Editing an antibody Fv against a Monosporascus Ecp2 domain protein

The target was an Ecp2 effector protein domain-containing protein from Monosporascus: MQFSTLLATVMAVAAGANAVAVGTRQEALATLQAYNFSTCDVDAVLTVDITDFDCHDFEQSYGNAQAALANPEANCMLTLYSERGCNGEIYWAKPGTCPANIDGIARWSYALTCAE

The starting Fv, with VH and VL each numbered sequentially, was: VH: EVQLVESGGGLVQPGGSLKLSCAASGFTSDYPNLNWVRQAPGKGLEWVARIISDGDDTDTYYADSVKDRFTISRDDSKNTAYLQMNNLKTEDTAVYYCARGEEERRHSFDYWGQGTLVTVSS VL: QTVVTQEPSLTVSPGGTVTLTCGSSTGAVGPDYVINWVQQKPGQAPRGLIGSNFNRISGTPARFSGSLLGGKAALTLSGVQPEDEAEYYCLLERFYLPVFGGGTKLTVL

The two are predicted to dock like this:
Amino acid sequence: MQFSTLLATVMAVAAGANAVAVGTRQEALATLQAYNFSTCDVDAVLTVDITDFDCHDFEQSYGNAQAALANPEANCMLTLYSERGCNGEIYWAKPGTCPANIDGIARWSYALTCAE
Amino acid sequence: EVQLVESGGGLVQPGGSLKLSCAASGFTSDYPNLNWVRQAPGKGLEWVARIISDGDDTDTYYADSVKDRFTISRDDSKNTAYLQMNNLKTEDTAVYYCARGEEERRHSFDYWGQGTLVTVSS
Amino acid sequence: QTVVTQEPSLTVSPGGTVTLTCGSSTGAVGPDYVINWVQQKPGQAPRGLIGSNFNRISGTPARFSGSLLGGKAALTLSGVQPEDEAEYYCLLERFYLPVFGGGTKLTVL
């Protein structure tokens, strides 16, 4: 299993009036793993990096998902939704743990939310 | 038929303790969420505490006003939740309700009991 | 410390339409919020009306509907009846910590 925790931050700061960052890599905020079943004791079938706080649709439904934060001390929550577009039934999945007994509802979208 | 019945209210002096019970019937199996909500005389509703099951884990949450004084728990064999209230203050005087969602919904306040009165006074 | 704000009182004629709102001090109410609406008539225990999110609870009349409106939760009553005179509480929840609003007293004249 390859863990995609690539936090490669290469910032070439251009002095002066230019706003263009050179050599910028997109940082992962968290890594999401999704499972066909309601547990995490079978290998994940999807692994993706979360790089923003927007709503994201899965390409299929999943029974469960968990997130590992790039900064484990950040006050963040993974929200799983029963419909695409971050609609339907909500489940707040605490990062760093496997949700052990999700409500049996298939999940179609997710978003990461962090405290201000 | 779904029912929630609170009990254990009464008169107690400041600094005293009470243990409230919420007996549930008519639900199929689990206590996926249960909340205690209180209402002081002439005032609005205030959420107090909640217990939520997450498989083998059980999480509890408390309002700041009761944190470290109140403890929510449950006994699955009796379909009963409890609120242990310690170091009671006069501002804890209220009708205490239990409330929960329909079936396995974690975040709904669909069903309410009739309440039990707690009076904290000298 | 989150404060949830509702109109203290509203008045509507029988058959009229009224919308109650519910805002959060922490920002706009969005899809990562859970919203509940609870009715309480004088001298009675509260009763759930709309469960998380926008689901009419069994026994809730169809004239009640929940929505998001301009960054707030909203409860709309269409075709108000005299028995709808009550206090209405919203409950906003993020991250397992629900907070009640102060309640709206609805008067039906």

All structures and binding effects described here were predicted by computation, not measured.

1. The first trial combined VH E104K/H107F with VL R94N/Y96W. VH H107 and VL Y96 rested against target W92, and Y96 also bonded to its backbone and touched target M77. VH E104 grazed target D103, and VL R94 grazed target W92 and T113. Judged against the parent, the best design so far, the predicted hold was looser. No reliable pose emerged, so no single edit could be blamed.

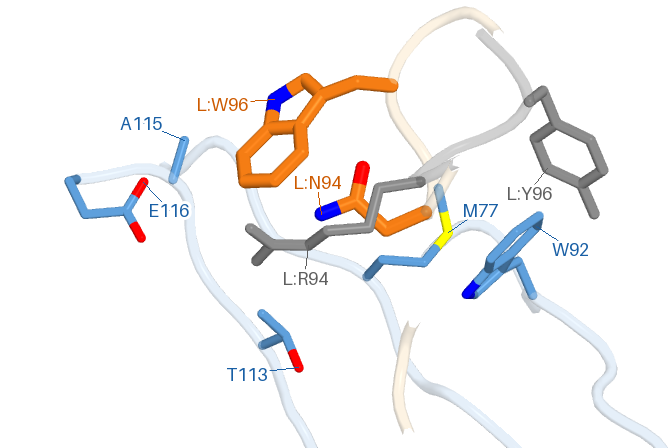
VL Y96W/R94N laid onto the parent's pose near target M77, W92 and T113, with old side chains gray, new ones orange and target residues blue. Only one of the repeated predictions is pictured each time, with dashes for its possible hydrogen bonds; the text follows the consensus of the predictions, so the two can differ.

2. VH D30N came with VL P31G/F54N. Only VL P31 reached the target, brushing its Y81, C86 and I90. The computed verdict was roughly neutral for binding, and the parent stayed. The backbone of VL G31 hydrogen-bonded to target Y81 without evident net benefit, while the other new residues made no steady contact.

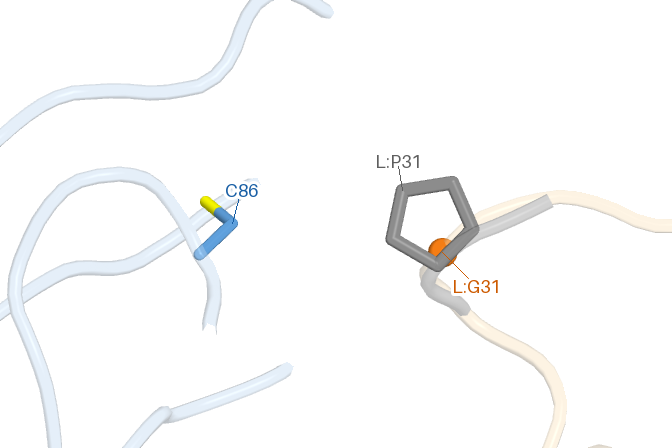
VL P31G beside target C86.

3. VH R106L joined VL D32E/N55F/F95L. VH R106 lay against target Y91 and bonded to the backbone of target N101, VL F95 covered target M77 and T113, and the other two made marginal contacts. The interface was predicted to bind worse. Its geometry was uncertain, but leucine cannot supply arginine's side-chain hydrogen bonds, which may have contributed.

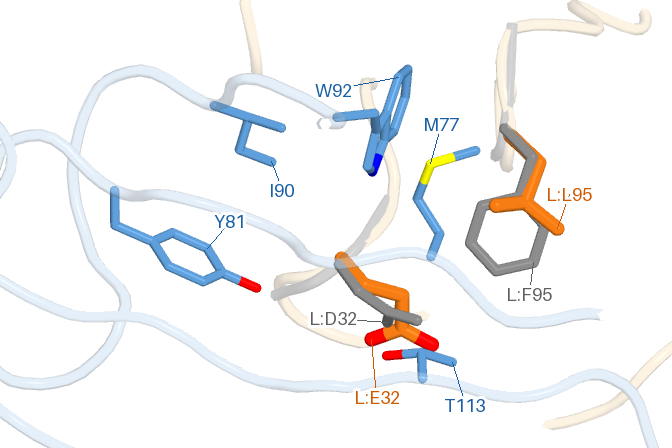
VL F95L/D32E laid onto the parent's pose near target M77, Y81, W92 and T113.

4. VH D54A accompanied VL V34I/N53I/Y96I. VL V34 sat against target I90 and W92, and VL Y96 against target M77 and W92; the others were peripheral. For predicted binding, the set was detrimental. No dependable structure resulted, though isoleucine might have crowded VL position 34 or covered less surface at 96.

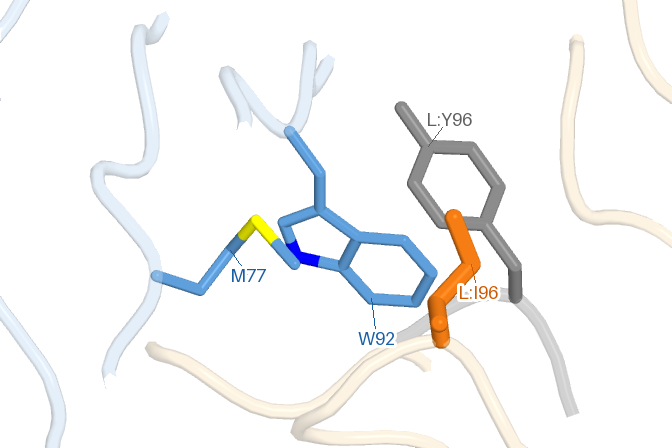
VL Y96I beside target M77 and W92.

5. VH D54Y/G55D/R105N and VL R94V altered glancing contacts: VH D54 and G55 near target A100, VH R105 near target E89, and VL R94 near target W92 and T113. In modelled binding, the advantage went to the parent. The variant could not be placed reliably, and such light contacts did not explain the loss.

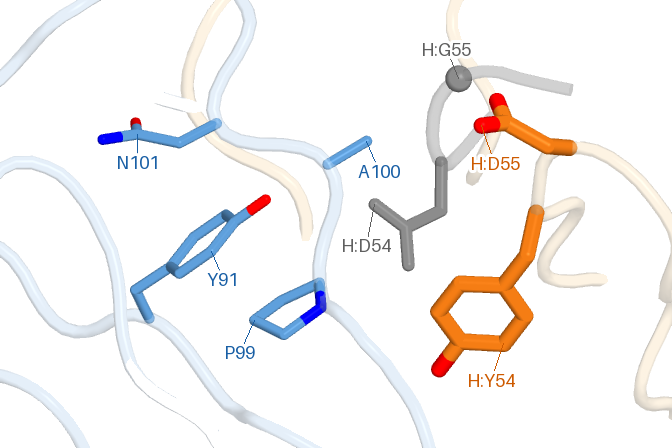
VH D54Y/G55D near target Y91, P99, A100 and N101.

6. VL P31N/I35V/F95P/Y96Q replaced both CDR-L3 rings lying on target M77, along with the lightly engaged P31 and the noncontacting I35. The prediction classed this variant as affinity-reducing. Its pose was unresolved; losing aromatic surface and constraining the loop with proline were plausible causes.

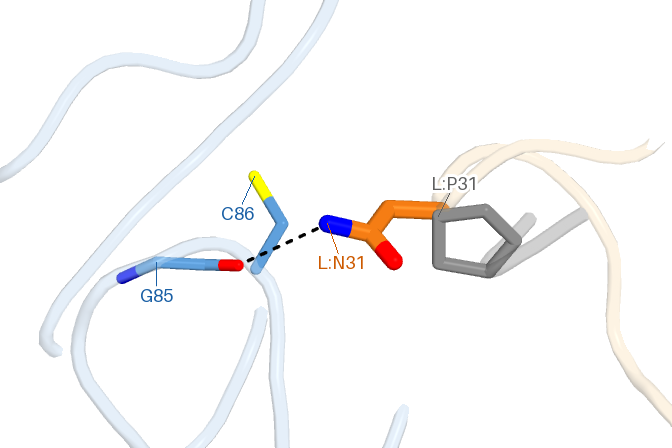
VL P31N near target G85 and C86.

7. VH D54Y and VL F95H/Y96V changed the same rings over target M77, plus an aspartate skimming target P99 to N101. Against the parent, the expected grip was weaker. No trustworthy pose was found, but polar histidine and small valine may have covered the hydrophobic patch poorly.

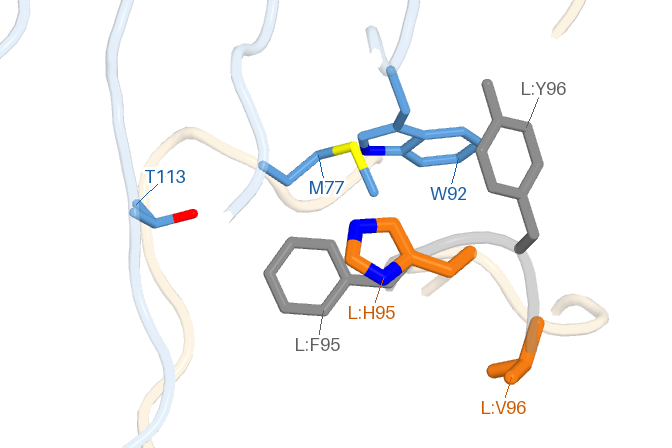
VL F95H/Y96V beside target M77, W92 and T113.

8. VH D56S/R105S was paired with VL R94W. VH D56 had no steady contact, VH R105 grazed target E89, and VL R94 grazed target W92 and T113. The computed verdict was stabilizing for binding, and all three edits entered the parent. VL W94 settled against target M77, a plausible hydrophobic gain, although its effect was not separated from that of the serines. As the pose shifted, VL D32 bonded to target T113, VL F95 left T113 and reached target K94, and VL Y96 lost its contact with target M77 and its bond to target W92.

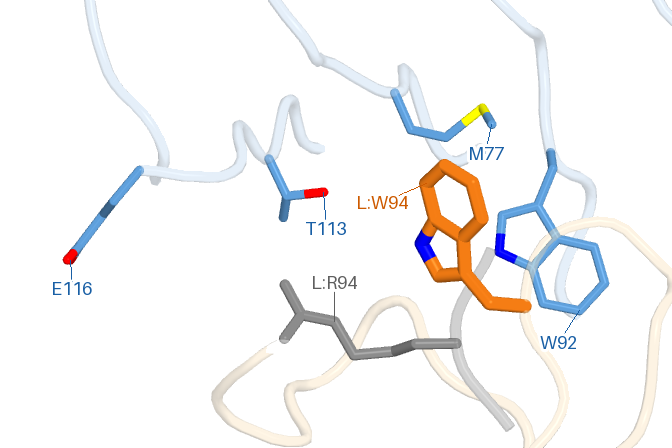
VL R94W near target M77, W92, T113 and E116.

9. VH H107Y came with VL S52N/E93Y. VH H107 lay against target I90 and W92 and bonded to the I90 backbone, VL E93 also leaned on W92, and VL S52 brushed target E89. The interface was predicted to bind far worse. No pose was dependable, but two bulkier side chains may have overcrowded target W92.

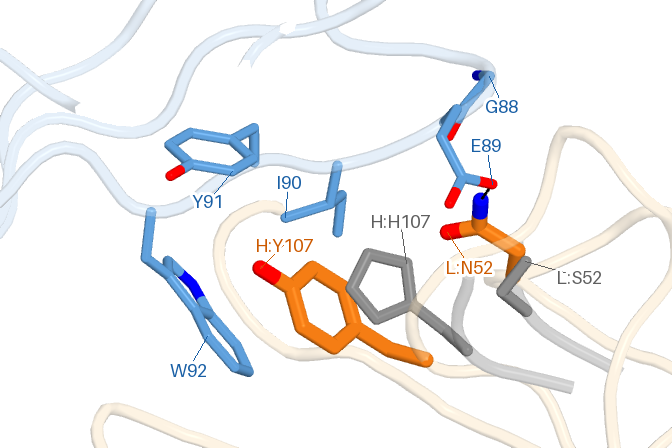
VH H107Y and VL S52N along target G88 to W92.

10. VH S53D joined VL P31N/N55K/F95M. VH S53 and VL N55 had no steady contacts, the VL P31 backbone bonded to target Y81, and VL F95 touched target M77, W92 and K94. For predicted binding, the set was highly beneficial, and all four edits were carried forward. VL K55 formed a salt bridge with target E89, VL N31 bonded to target N87 and the C86 backbone, and VL M95 lay across target N75, C76, M77 and T113. VH D53 remained unengaged. The pose shifted again, adding a salt bridge from VH D59 to target K94 and hydrogen bonds from VH R106 to the target A100 backbone and from VL S52 to target E89. VL D32 lost its bonds to target W92 and T113. Charge pairing, new hydrogen bonds and a flexible hydrophobic side chain probably shared the credit.

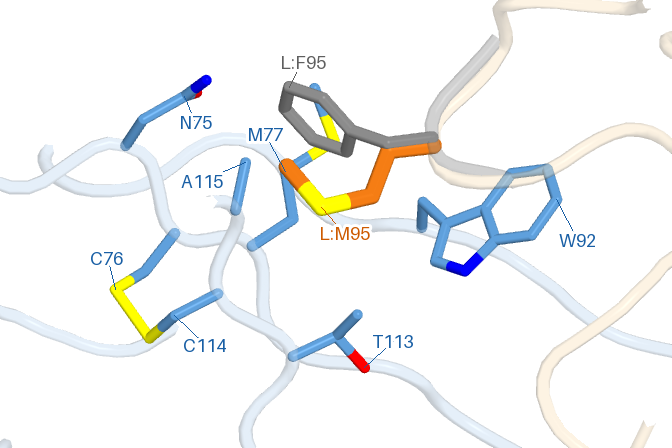
VL F95M near target N75, C76, M77 and T113, with the old binder laid onto the new pose.

11. VH R106L accompanied VL V34M/E93L/M95I. VH R106 engaged target Y91 and A100, VL V34 and E93 touched target W92, and VL M95 spanned target N75 to M77 and T113. The modelled advantage lay with the parent. VL M34 and L93 kept their predecessors' contacts, but VH L106 disengaged, and VL I95 now met target M77, C114 and A115. New bonds to target A100 and Y81 appeared, while those to target I90, N87 and E89 were lost. Removing the arginine and introducing a branched side chain at VL 95 may both have been costly.

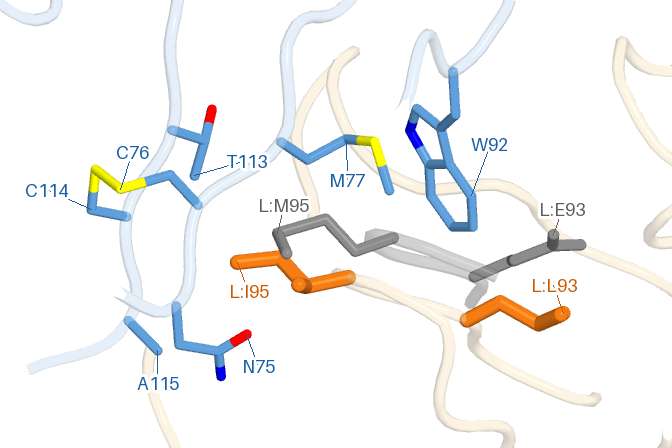
VL M95I/E93L near target M77, W92, C114 and A115.

12. VH D54S came with VL S52D/W94Y. VH D54 skimmed target A100 and I102, VL S52 bonded to target E89, and VL W94 now rested on target T113 to A115. The variant was predicted to be affinity-reducing. VL Y94 kept that packing and added a bond to the target C114 backbone, but VL D52 lost contact, plausibly repelled by the like charge of target E89. VH R106 also lost its bond to target A100, and VL N31 traded its bond to target N87 for a backbone bond to target Y81.

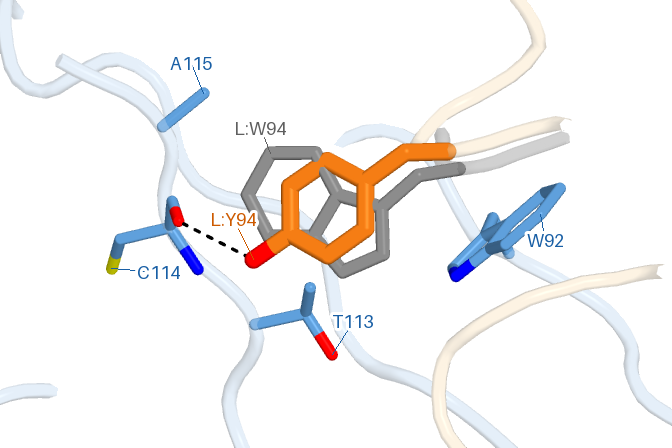
VL W94Y beside target W92, T113, C114 and A115.

13. VH L34V was combined with VL N31G/W94H. VH L34 had no steady target contact, VL N31 bonded to target C86 and N87, and VL W94 covered target T113 to A115. Compared with the parent, the predicted hold was far looser, and the pose was uncertain. Glycine at VL 31 had been tolerated in trial 2, but here it removed a hydrogen-bonding side chain, perhaps compounding the smaller ring at VL 94.

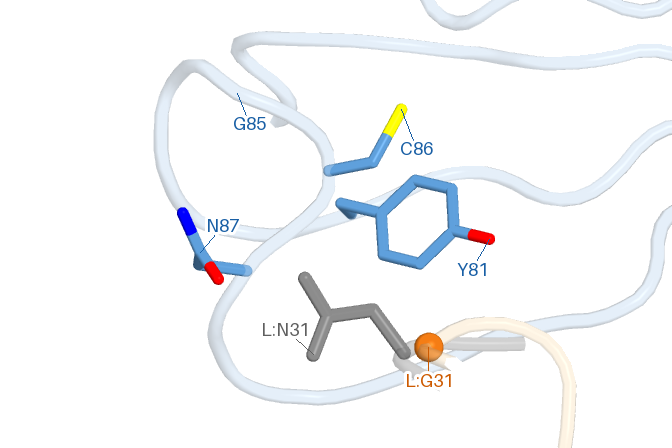
VL N31G near target Y81, C86 and N87.

14. VH R106Y joined VL N31P/M95F/Y96P. VH R106, VL N31 and VL Y96 bonded to the target backbone at A100, C86 and W92 respectively, and VL M95 lay over target M77 and its neighbours. The computed verdict was strongly destabilizing for binding. No reliable pose emerged. Two edits restored starting residues, and proline, which cannot donate hydrogen bonds, may have disrupted both VL loops.

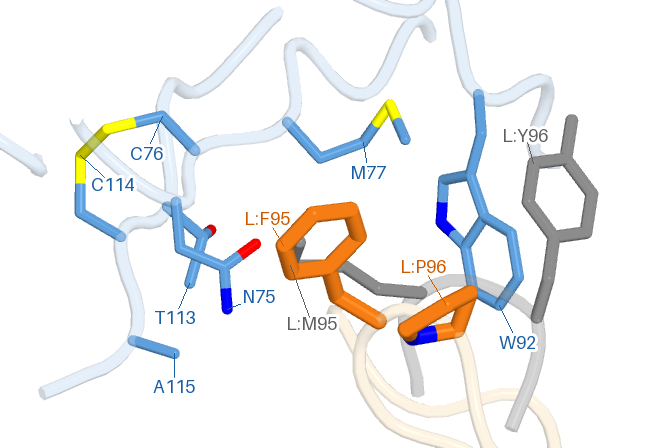
VL M95F/Y96P near target N75, M77, W92 and T113.

15. VL N31S/S52K/E93R/Y96H altered the partners of target C86 and N87 (VL N31), target E89 (VL S52) and target W92 (VL E93 and Y96). The interface was expected to bind far worse. The complex was poorly defined, so the cause stayed open, but any attraction between the lysine and target E89 was apparently insufficient.

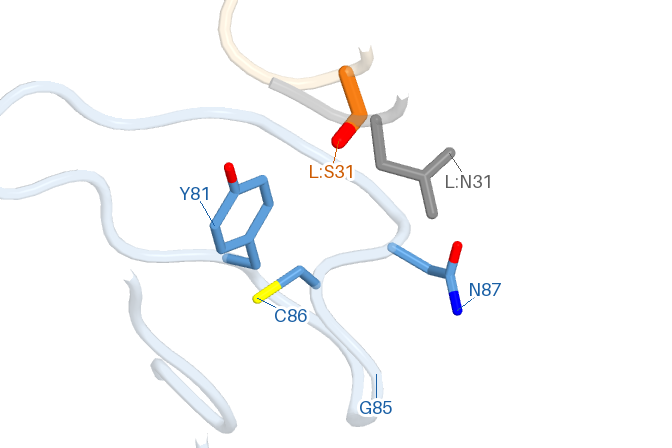
VL N31S near target Y81, C86 and N87.

16. VH D54G accompanied VL N31D/E93Y. VH D54 grazed target A100 and I102, VL N31 bonded to target C86 and N87, and VL E93 leaned on target W92. For predicted binding, the set was severely detrimental, and no pose could be trusted. Aspartate lacks asparagine's side-chain donor, and tyrosine may have crowded target W92, as suspected in trial 9.

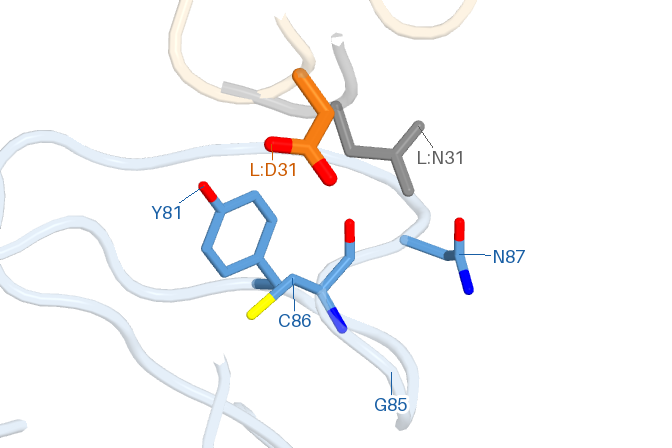
VL N31D near target Y81, C86 and N87.

The best design came from trial 10 and carried VH S53D/D56S/R105S with VL P31N/N55K/R94W/F95M. It was predicted to bind far better than the start, with moderate confidence in the modelled interface.

Its sequence was: VH: EVQLVESGGGLVQPGGSLKLSCAASGFTSDYPNLNWVRQAPGKGLEWVARIIDDGSDTDTYYADSVKDRFTISRDDSKNTAYLQMNNLKTEDTAVYYCARGEEESRHSFDYWGQGTLVTVSS VL: QTVVTQEPSLTVSPGGTVTLTCGSSTGAVGNDYVINWVQQKPGQAPRGLIGSNFKRISGTPARFSGSLLGGKAALTLSGVQPEDEAEYYCLLEWMYLPVFGGGTKLTVL

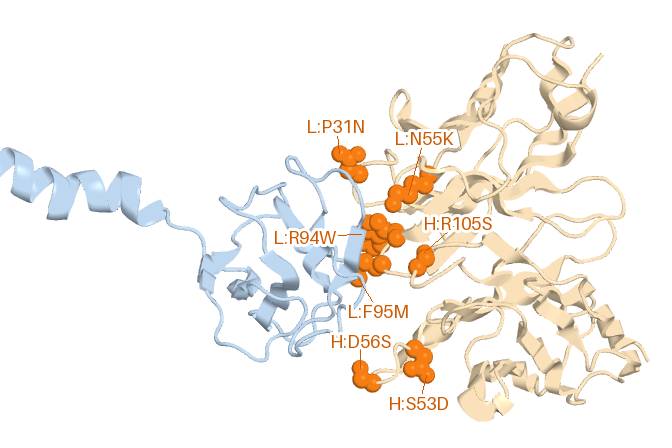
The final complex, with the target pale blue, the binder pale orange and side chains that differ from the start as orange spheres.

The predictions favored a binder that enclosed target W92 and its hydrophobic neighbours M77 and I90. Compact VL V34, VL E93, aromatic VL Y96 and VH H107 surrounded the tryptophan, the last two also bonding to the target backbone. Alongside them, a large ring at VL 94 covered target T113 to A115, and a flexible methionine at VL 95 reached target N75 to M77.

Around that core, the predictions favored complementary polar groups: asparagine at VL 31 for target C86 and N87, serine at VL 52 and lysine at VL 55 for target E89, aspartate at VH 59 for target K94, and arginine at VH 106 for target Y91 and A100. They disfavored variants that put an acid at VL 52 or replaced VH R106, VH H107, VL N31, VL E93 or VL Y96. Because every trial combined several edits, each single-position preference remained an inference.